The starting design is an antibody Fv modelled against a polyketide cyclase from Actinomycetota, possibly a single domain of that protein.

Target: MASLRHERQVDAPADFVWAVIRDPASIPAWFPGIVSCTVEGTRRTIRTATGLEIPEEILVSDALLRRFAYRITAPLYELHVGTIDVFALDSHSSLCVYGTTALPDTLALIVAGATKGALEEIARLAETSYHQATE

Starting design: VH: EVHLVESGGGLVQPGRSLRLSCAASGFEILLYNMHWVRQAPGKGLEWVSDIQAISDKPGYADSVKGRFTVSRDNAKNSLYLQMNSLRGEDTAIYYCAKNSPLLFGSDGLAMDVWGQGTTVTVSS VL: DIQMTQSPILLSASVGDRVTITCRASQSIGNYLNWYQQRTNGSPRLLIYAASKLQSGVPSRFSGSGSGTDFTLTINSLQPDDEADYYCQQSDVDFPWTFGAGTRLEIK

Predicted starting complex, target first:
Amino acid sequence: MASLRHERQVDAPADFVWAVIRDPASIPAWFPGIVSCTVEGTRRTIRTATGLEIPEEILVSDALLRRFAYRITAPLYELHVGTIDVFALDSHSSLCVYGTTALPDTLALIVAGATKGALEEIARLAETSYHQATE
Amino acid sequence: EVHLVESGGGLVQPGRSLRLSCAASGFEILLYNMHWVRQAPGKGLEWVSDIQAISDKPGYADSVKGRFTVSRDNAKNSLYLQMNSLRGEDTAIYYCAKNSPLLFGSDGLAMDVWGQGTTVTVSS
Amino acid sequence: DIQMTQSPILLSASVGDRVTITCRASQSIGNYLNWYQQRTNGSPRLLIYAASKLQSGVPSRFSGSGSGTDFTLTINSLQPDDEADYYCQQSDVDFPWTFGAGTRLEIK
């Protein structure tokens, strides 16, 4: 079982980062390699650029804590939990943390590599939105 | 080093069957979409089949549907093409190819590594 | 199915020339288009992916452009070992993959 974590300081307030991720349907806009998804209640099915469809369950969407958590429910993972937490550092900056705990280890490491790229895109979108709002 | 080596080609009579193999090294075949592409003598390239990373969901060109079956054995790191009810128009060099993006890769889909091919001749 | 129309079928040029090969898709494919080179008795080799991105190890004299339905492969300053067949290929995951008929490039 692998448990991996990426962190990124973001030059935008926490609410700008949260706005990028809080809608489960937004994931194709910020997760590289995901091209589309469908959402029905707490269930989300993502589609990768390679054509793979992966069912997921939304576990947590807490706007007060700015925490989003989900799991892959496809049988290719014995266990998977993904978490995104957003912390205010000050009025102009935040820390975004993307964690992955999964089994088997090979698939966990592949997802954790992808989540690093996703974290960079989340930061870019939040910073772009903040810059535009403060012009 | 990333390598693909096809084998199993040969001369076969129409209506018979043949199984092609593609041995992969330097990468885990489970993690990539894999393809079969053929080239008839003096002709261009024709996509034949693919198999989706992880799920093993197959796809086929209309010209081979119902006759060909693609599969992989992840323990042997190998891709297979079972060709049944062979016809003269199946005569070609058959290439195995690896898709470039890893499972969550965001780069464009392309066949970035090719084998050297194995020749299938269907003749009376 | 998406049909790919490639032209010209045959192209003859000299070392140092700039050449272009065109490819037209029967419907919009965005940037889901690849270019391959195949030398005589060789396997295909990826040159360009996503319409315009250069594959690692491919010389910078190769470039790709276009989007939607019309695409172009350009070879600047033609070299002797560029003599080959060239194929475009649409890579939209929602469709069976298809190739153009190919362009034979001959060096005078």

Numbering runs sequentially along each chain. All structures and binding outcomes here are computed, not measured.

The heavy chain does most of the touching. Its Phe104 nestles among the target's Phe31, Thr48, Ile54, Val111 and Ala114, while its leucines 31, 102 and 103 rest on the target's helical Ile110. Heavy-chain Asn33 and Gln52 hydrogen-bond to the target backbone at Thr50 and Gly51, and light-chain Asp94 forms a salt bridge with target Arg47. Each round makes substitutions in the best design so far, the incumbent.

## Round 1: Proline, phenylalanine and aspartate

Heavy-chain P101G+F104Y comes with light-chain D94Y. Pro101 lies against target Thr50, Phe104 fills its largely hydrophobic pocket, and Asp94 pairs with target Arg47.

The predicted binding outcome, compared with the incumbent, is a loss. No reliable pose emerges. Burying a hydroxyl or removing the salt bridge could be costly, but the effects cannot be separated.

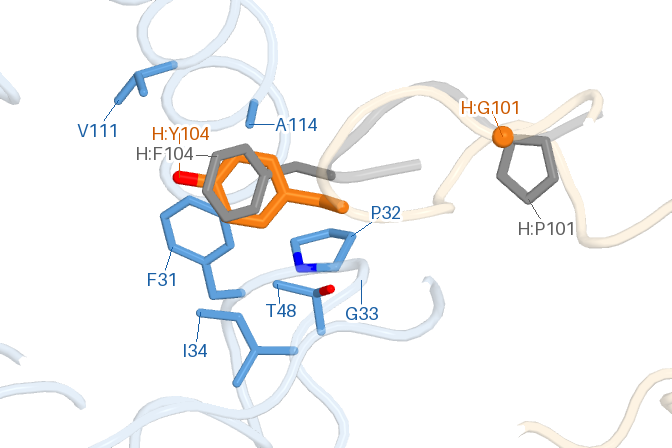
Heavy-chain P101G+F104Y near target Phe31, Thr48 and Val111, with old side chains gray, new ones orange and target residues blue. Dashes in these pictures mark polar contacts in a single prediction; the description keeps to bonds found in a majority of the models.

## Round 2: Two small loop residues

Heavy-chain G105E+S106A joins light-chain D94L. Gly105 grazes target Gly33 and Ala49, Ser106 meets target Pro32, and Asp94 holds the salt bridge.

In terms of predicted binding, this is a large step backward, and the placement is uncertain. Leucine cannot pair with arginine, and glutamate may crowd the space beside the glycine.

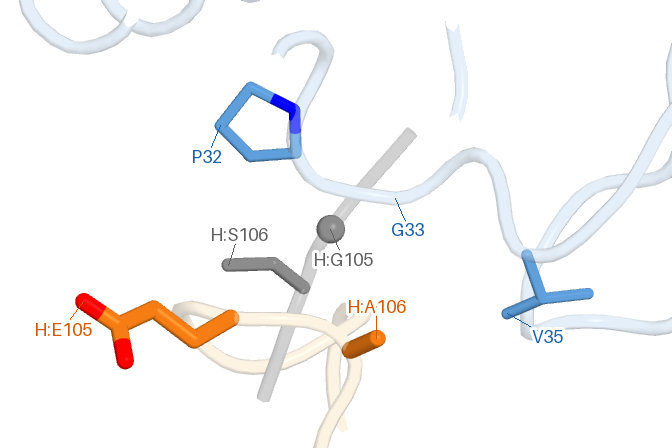
Heavy-chain G105E+S106A overlaid on the incumbent's pose, near target Pro32 and Gly33.

## Round 3: Around target Thr50

Heavy-chain P101D accompanies light-chain V93L. Pro101 contacts target Thr50, while Val93 brushes target Arg47, Ala49, Thr50 and Gly51.

This variant is predicted to bind more loosely than the incumbent. Without a dependable pose, we can only suspect that a charge or a longer side chain fits poorly beside this target loop.

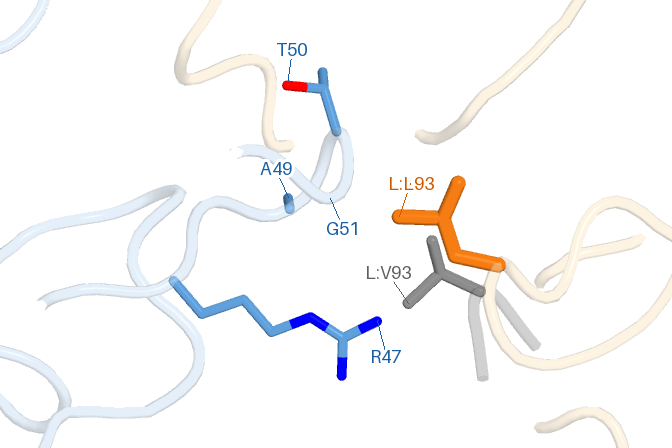
Light-chain V93L beside target Arg47, Ala49, Thr50 and Gly51.

## Round 4: The backbone hydrogen bonds

Heavy-chain N33H+Q52M comes with light-chain V93Y. Asn33 and Gln52 bond to the target backbone, Gln52 also leans on target Leu52, and Val93 skims the same stretch.

The variant is predicted to engage the target much less strongly, with no clear pose. Methionine lacks glutamine's hydrogen-bonding amide, and the two new rings may be too bulky.

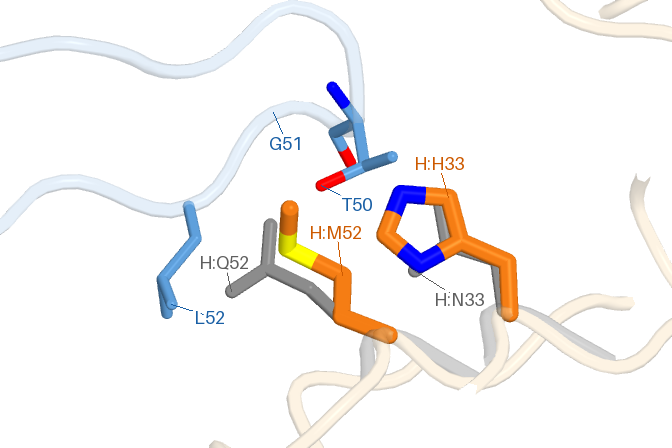
Heavy-chain N33H+Q52M overlaid on the incumbent's pose, near target Thr50, Gly51 and Leu52.

## Round 5: Two aromatic rings

Heavy-chain L103W is paired with light-chain V93H. Leu103 rests on target Ile110, and Val93 lightly touches the stretch around target Thr50.

On this prediction, the pair would make binding much weaker. The complex is poorly defined, so crowding by either ring is only a guess.

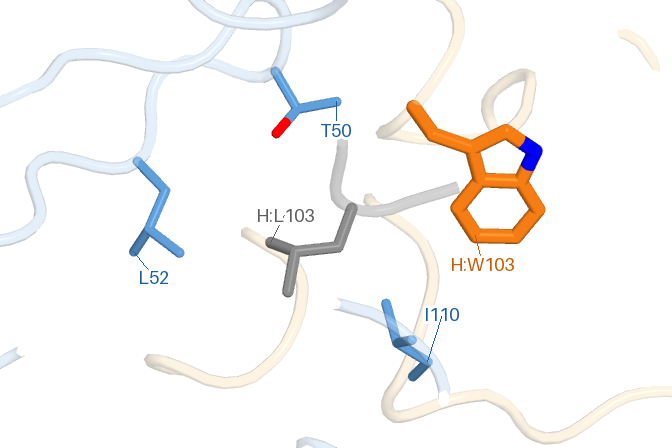
Heavy-chain L103W overlaid on the incumbent's pose, near target Thr50, Leu52 and Ile110.

## Round 6: Across three heavy-chain loops

Next is heavy-chain N33L+S55R+L109N. Asn33 bonds to the backbone of target Thr50, Ser55 grazes target Leu52, and Leu109 covers target Ala49 and Thr50.

With these substitutions, predicted affinity falls sharply, and no convincing pose appears. A leucine side chain cannot make Asn33's hydrogen bond, which may account for part of the drop.

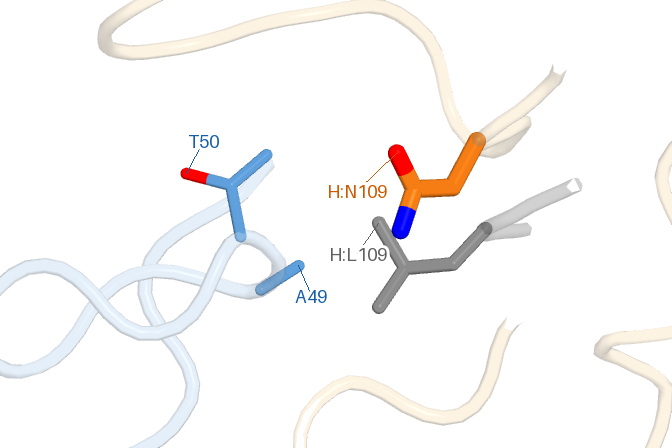
Heavy-chain L109N beside target Ala49 and Thr50.

## Round 7: An isomer, a serine and a charge reversal

Heavy-chain L31I+G105S joins light-chain D94R. Leu31 touches target Ile110, Gly105 skims target Gly33 and Ala49, and Asp94 pairs with target Arg47.

The computed outcome against the incumbent is a large loss. The pose is unresolved, but placing one arginine opposite another would plausibly turn attraction into repulsion.

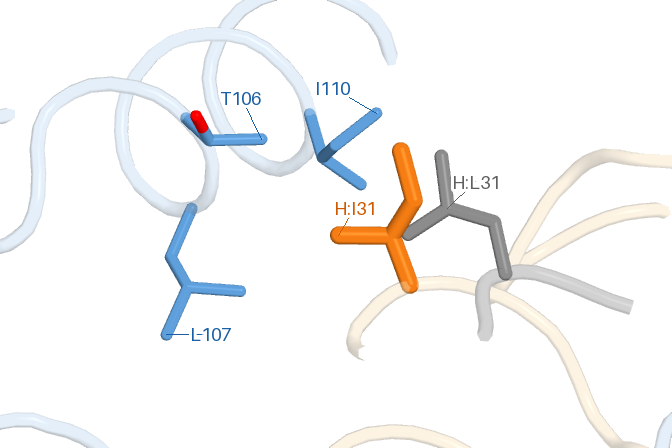
Heavy-chain L31I beside target Thr106, Leu107 and Ile110.

## Round 8: Glutamine and the pocket

Heavy-chain Q52M+F104V alters the glutamine bonded to target Gly51 and the ring seated between target Phe31 and Val111.

For predicted binding, this is a long step back, again without a trustworthy pose. Valine probably leaves much of the pocket empty, while methionine gives up the hydrogen bond.

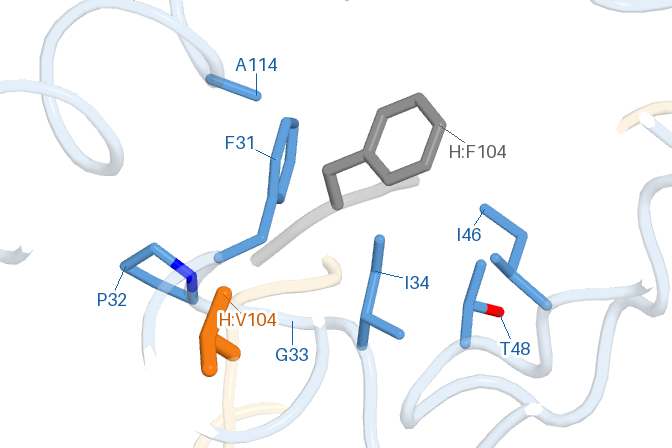
Heavy-chain F104V overlaid on the incumbent's pose, among target Phe31, Ile34, Thr48 and Ala114.

## Round 9: Two leucines

Heavy-chain L31I+L109Q replaces one leucine on target Ile110 and another on target Ala49 and Thr50.

The variant is predicted to bind about as tightly as the incumbent. Ile31 still reaches Ile110, and Gln109 keeps only Thr50. Heavy-chain Pro101 loses Thr50, but Leu103 gains a backbone hydrogen bond to it and contact with target Leu52, and Phe104 adds target Ile34. These shifts may offset one another, and they suggest that L31I was not the main problem in round 7.

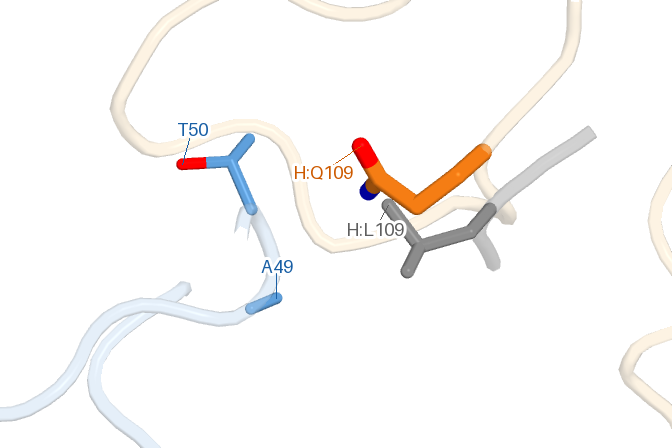
Heavy-chain L109Q beside target Ala49 and Thr50.

## Round 10: Larger side chains in CDR-H3

Heavy-chain S106R+L109F enlarges the serine next to target Pro32 and the leucine over target Ala49 and Thr50.

The variant is expected to engage the target far less strongly. No firm pose shows why, though these target loops may leave little room for so much bulk.

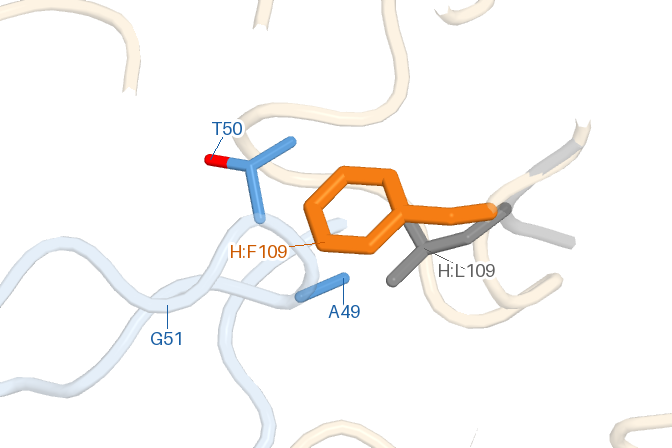
Heavy-chain L109F overlaid on the incumbent's pose, near target Ala49, Thr50 and Gly51.

## Round 11: Glutamine and glycine

In heavy-chain Q52F+G105Y, rings replace the glutamine bonded to target Gly51 and the glycine near target Gly33 and Ala49.

On this prediction, binding would be much weaker, and the pose is unreliable. Phenylalanine, like methionine, cannot supply the amide's bond, and position 105 may need to stay tiny.

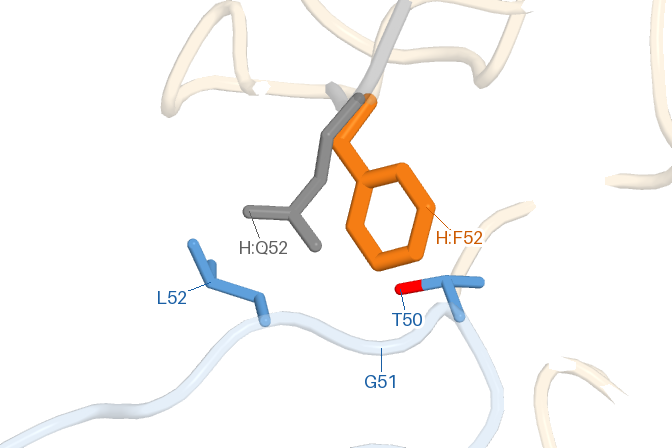
Heavy-chain Q52F overlaid on the incumbent's pose, near target Thr50, Gly51 and Leu52.

## Round 12: Asparagine and serine

Heavy-chain N33Y+S55E changes the asparagine bonded to target Thr50 and the serine at the edge of target Leu52.

Here modelled affinity drops steeply, with no settled pose. Tyrosine, like histidine and leucine before it, may be unable to reproduce asparagine's short reach to the backbone, though none is tested alone.

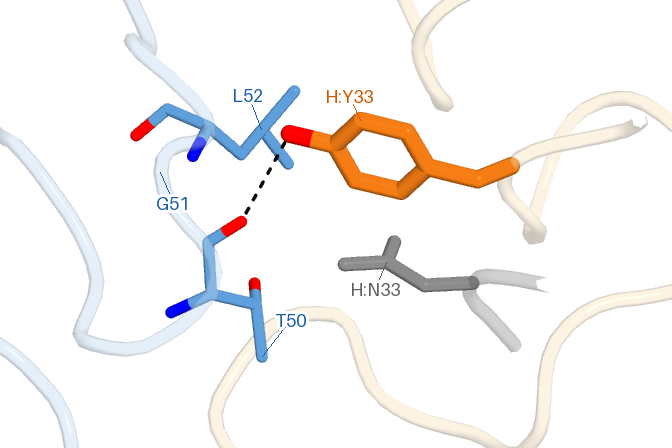
Heavy-chain N33Y beside target Thr50, Gly51 and Leu52.

## Round 13: An alanine and neighboring leucines

Heavy-chain A53Q+L102G+L103I comes next. Ala53 only grazes target Leu52, while both leucines lie on target Ile110.

The predicted outcome is a large gain, and this variant becomes the incumbent. Gln53 hydrogen-bonds to target Thr50 and presses against Leu52. Gly102 just brushes Thr50, and Ile103 skims target Thr48, Thr50 and Leu52. Heavy-chain Ser106 loosens from target Pro32, and Leu109 from Ala49.

The added hydrogen bond is an appealing explanation, and glycine may let the loop settle differently, but the credit belongs to all three substitutions together.

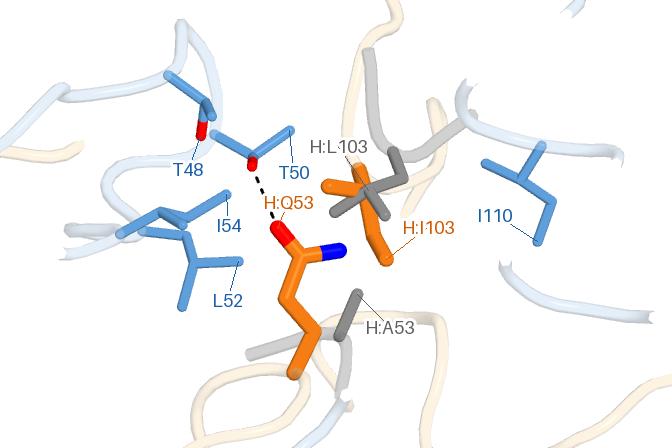
Heavy-chain A53Q+L103I near target Thr48, Thr50, Leu52 and Ile110.

## Round 14: Isoleucine and proline

Heavy-chain I54L+P101A is made on the new incumbent. Ile54 sits against target Leu52 and Leu76, and Pro101 against target Thr50.

In predicted binding, this is an improvement, and both substitutions carry forward. Leu54 keeps the same partners, while Ala101 only grazes Thr50. Heavy-chain Phe104 gains target Ile34, and light-chain Val93 closes onto Thr50. A small shift in seating may be responsible. The earlier glycine and aspartate at 101 had different companions, so alanine's own contribution is unclear.

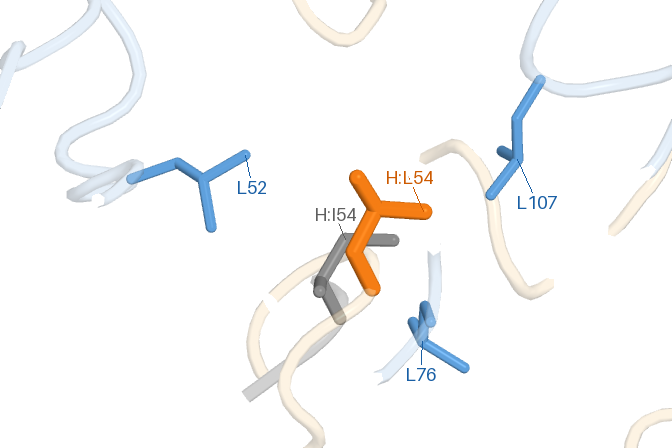
Heavy-chain I54L beside target Leu52, Leu76 and Leu107.

## Round 15: Serine and tryptophan

Heavy-chain S106T accompanies light-chain W97I. Ser106 now skims target Gly33 and Ala49, and Trp97 has no consistent target contact.

The variant is expected to bind on a par with the incumbent, which stays. The new threonine reaches target Pro32, apparently to little net effect, and Ile97 also lacks a steady contact.

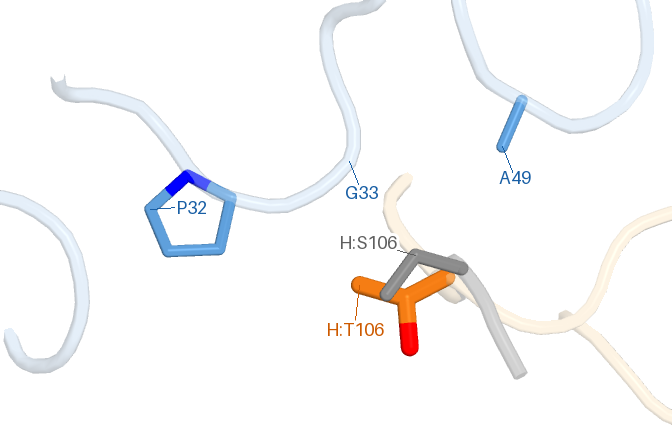
Heavy-chain S106T beside target Pro32, Gly33 and Ala49.

## What the target wants

The best design comes from round 14 and carries heavy-chain A53Q+I54L+P101A+L102G+L103I. It is predicted to bind far better than the start, with moderate confidence in the modelled interface.

Final design: VH: EVHLVESGGGLVQPGRSLRLSCAASGFEILLYNMHWVRQAPGKGLEWVSDIQQLSDKPGYADSVKGRFTVSRDNAKNSLYLQMNSLRGEDTAIYYCAKNSAGIFGSDGLAMDVWGQGTTVTVSS VL: DIQMTQSPILLSASVGDRVTITCRASQSIGNYLNWYQQRTNGSPRLLIYAASKLQSGVPSRFSGSGSGTDFTLTINSLQPDDEADYYCQQSDVDFPWTFGAGTRLEIK

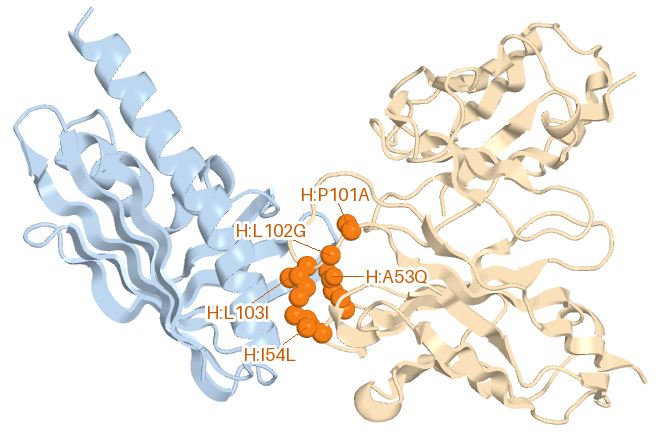
The final complex, with the target pale blue, the binder pale orange and side chains that differ from the start as orange spheres.

The predictions favor phenylalanine at heavy-chain 104, in the pocket of target Phe31, Ile34, Thr48, Ile54, Val111 and Ala114. They favor amides at heavy-chain 33, 52 and 53 to hydrogen-bond with target Thr50 and Gly51, and aspartate at light-chain 94 opposite target Arg47.

Aliphatic side chains complete the final model. Heavy-chain Leu31 and Ile103 lie on target Ile110, heavy-chain Leu54 on target Leu52 and Leu76, and heavy-chain Leu109 and light-chain Val93 on target Thr50. Heavy-chain 101, 102 and 105 are small, and position 109 appears to tolerate glutamine.

The predictions disfavor variants that replace the bonding amides, alter the pocket phenylalanine, remove the salt bridge or add bulk beside the target loops at Pro32 and Thr50. Every round combines substitutions, so these preferences are inferences from groups of changes.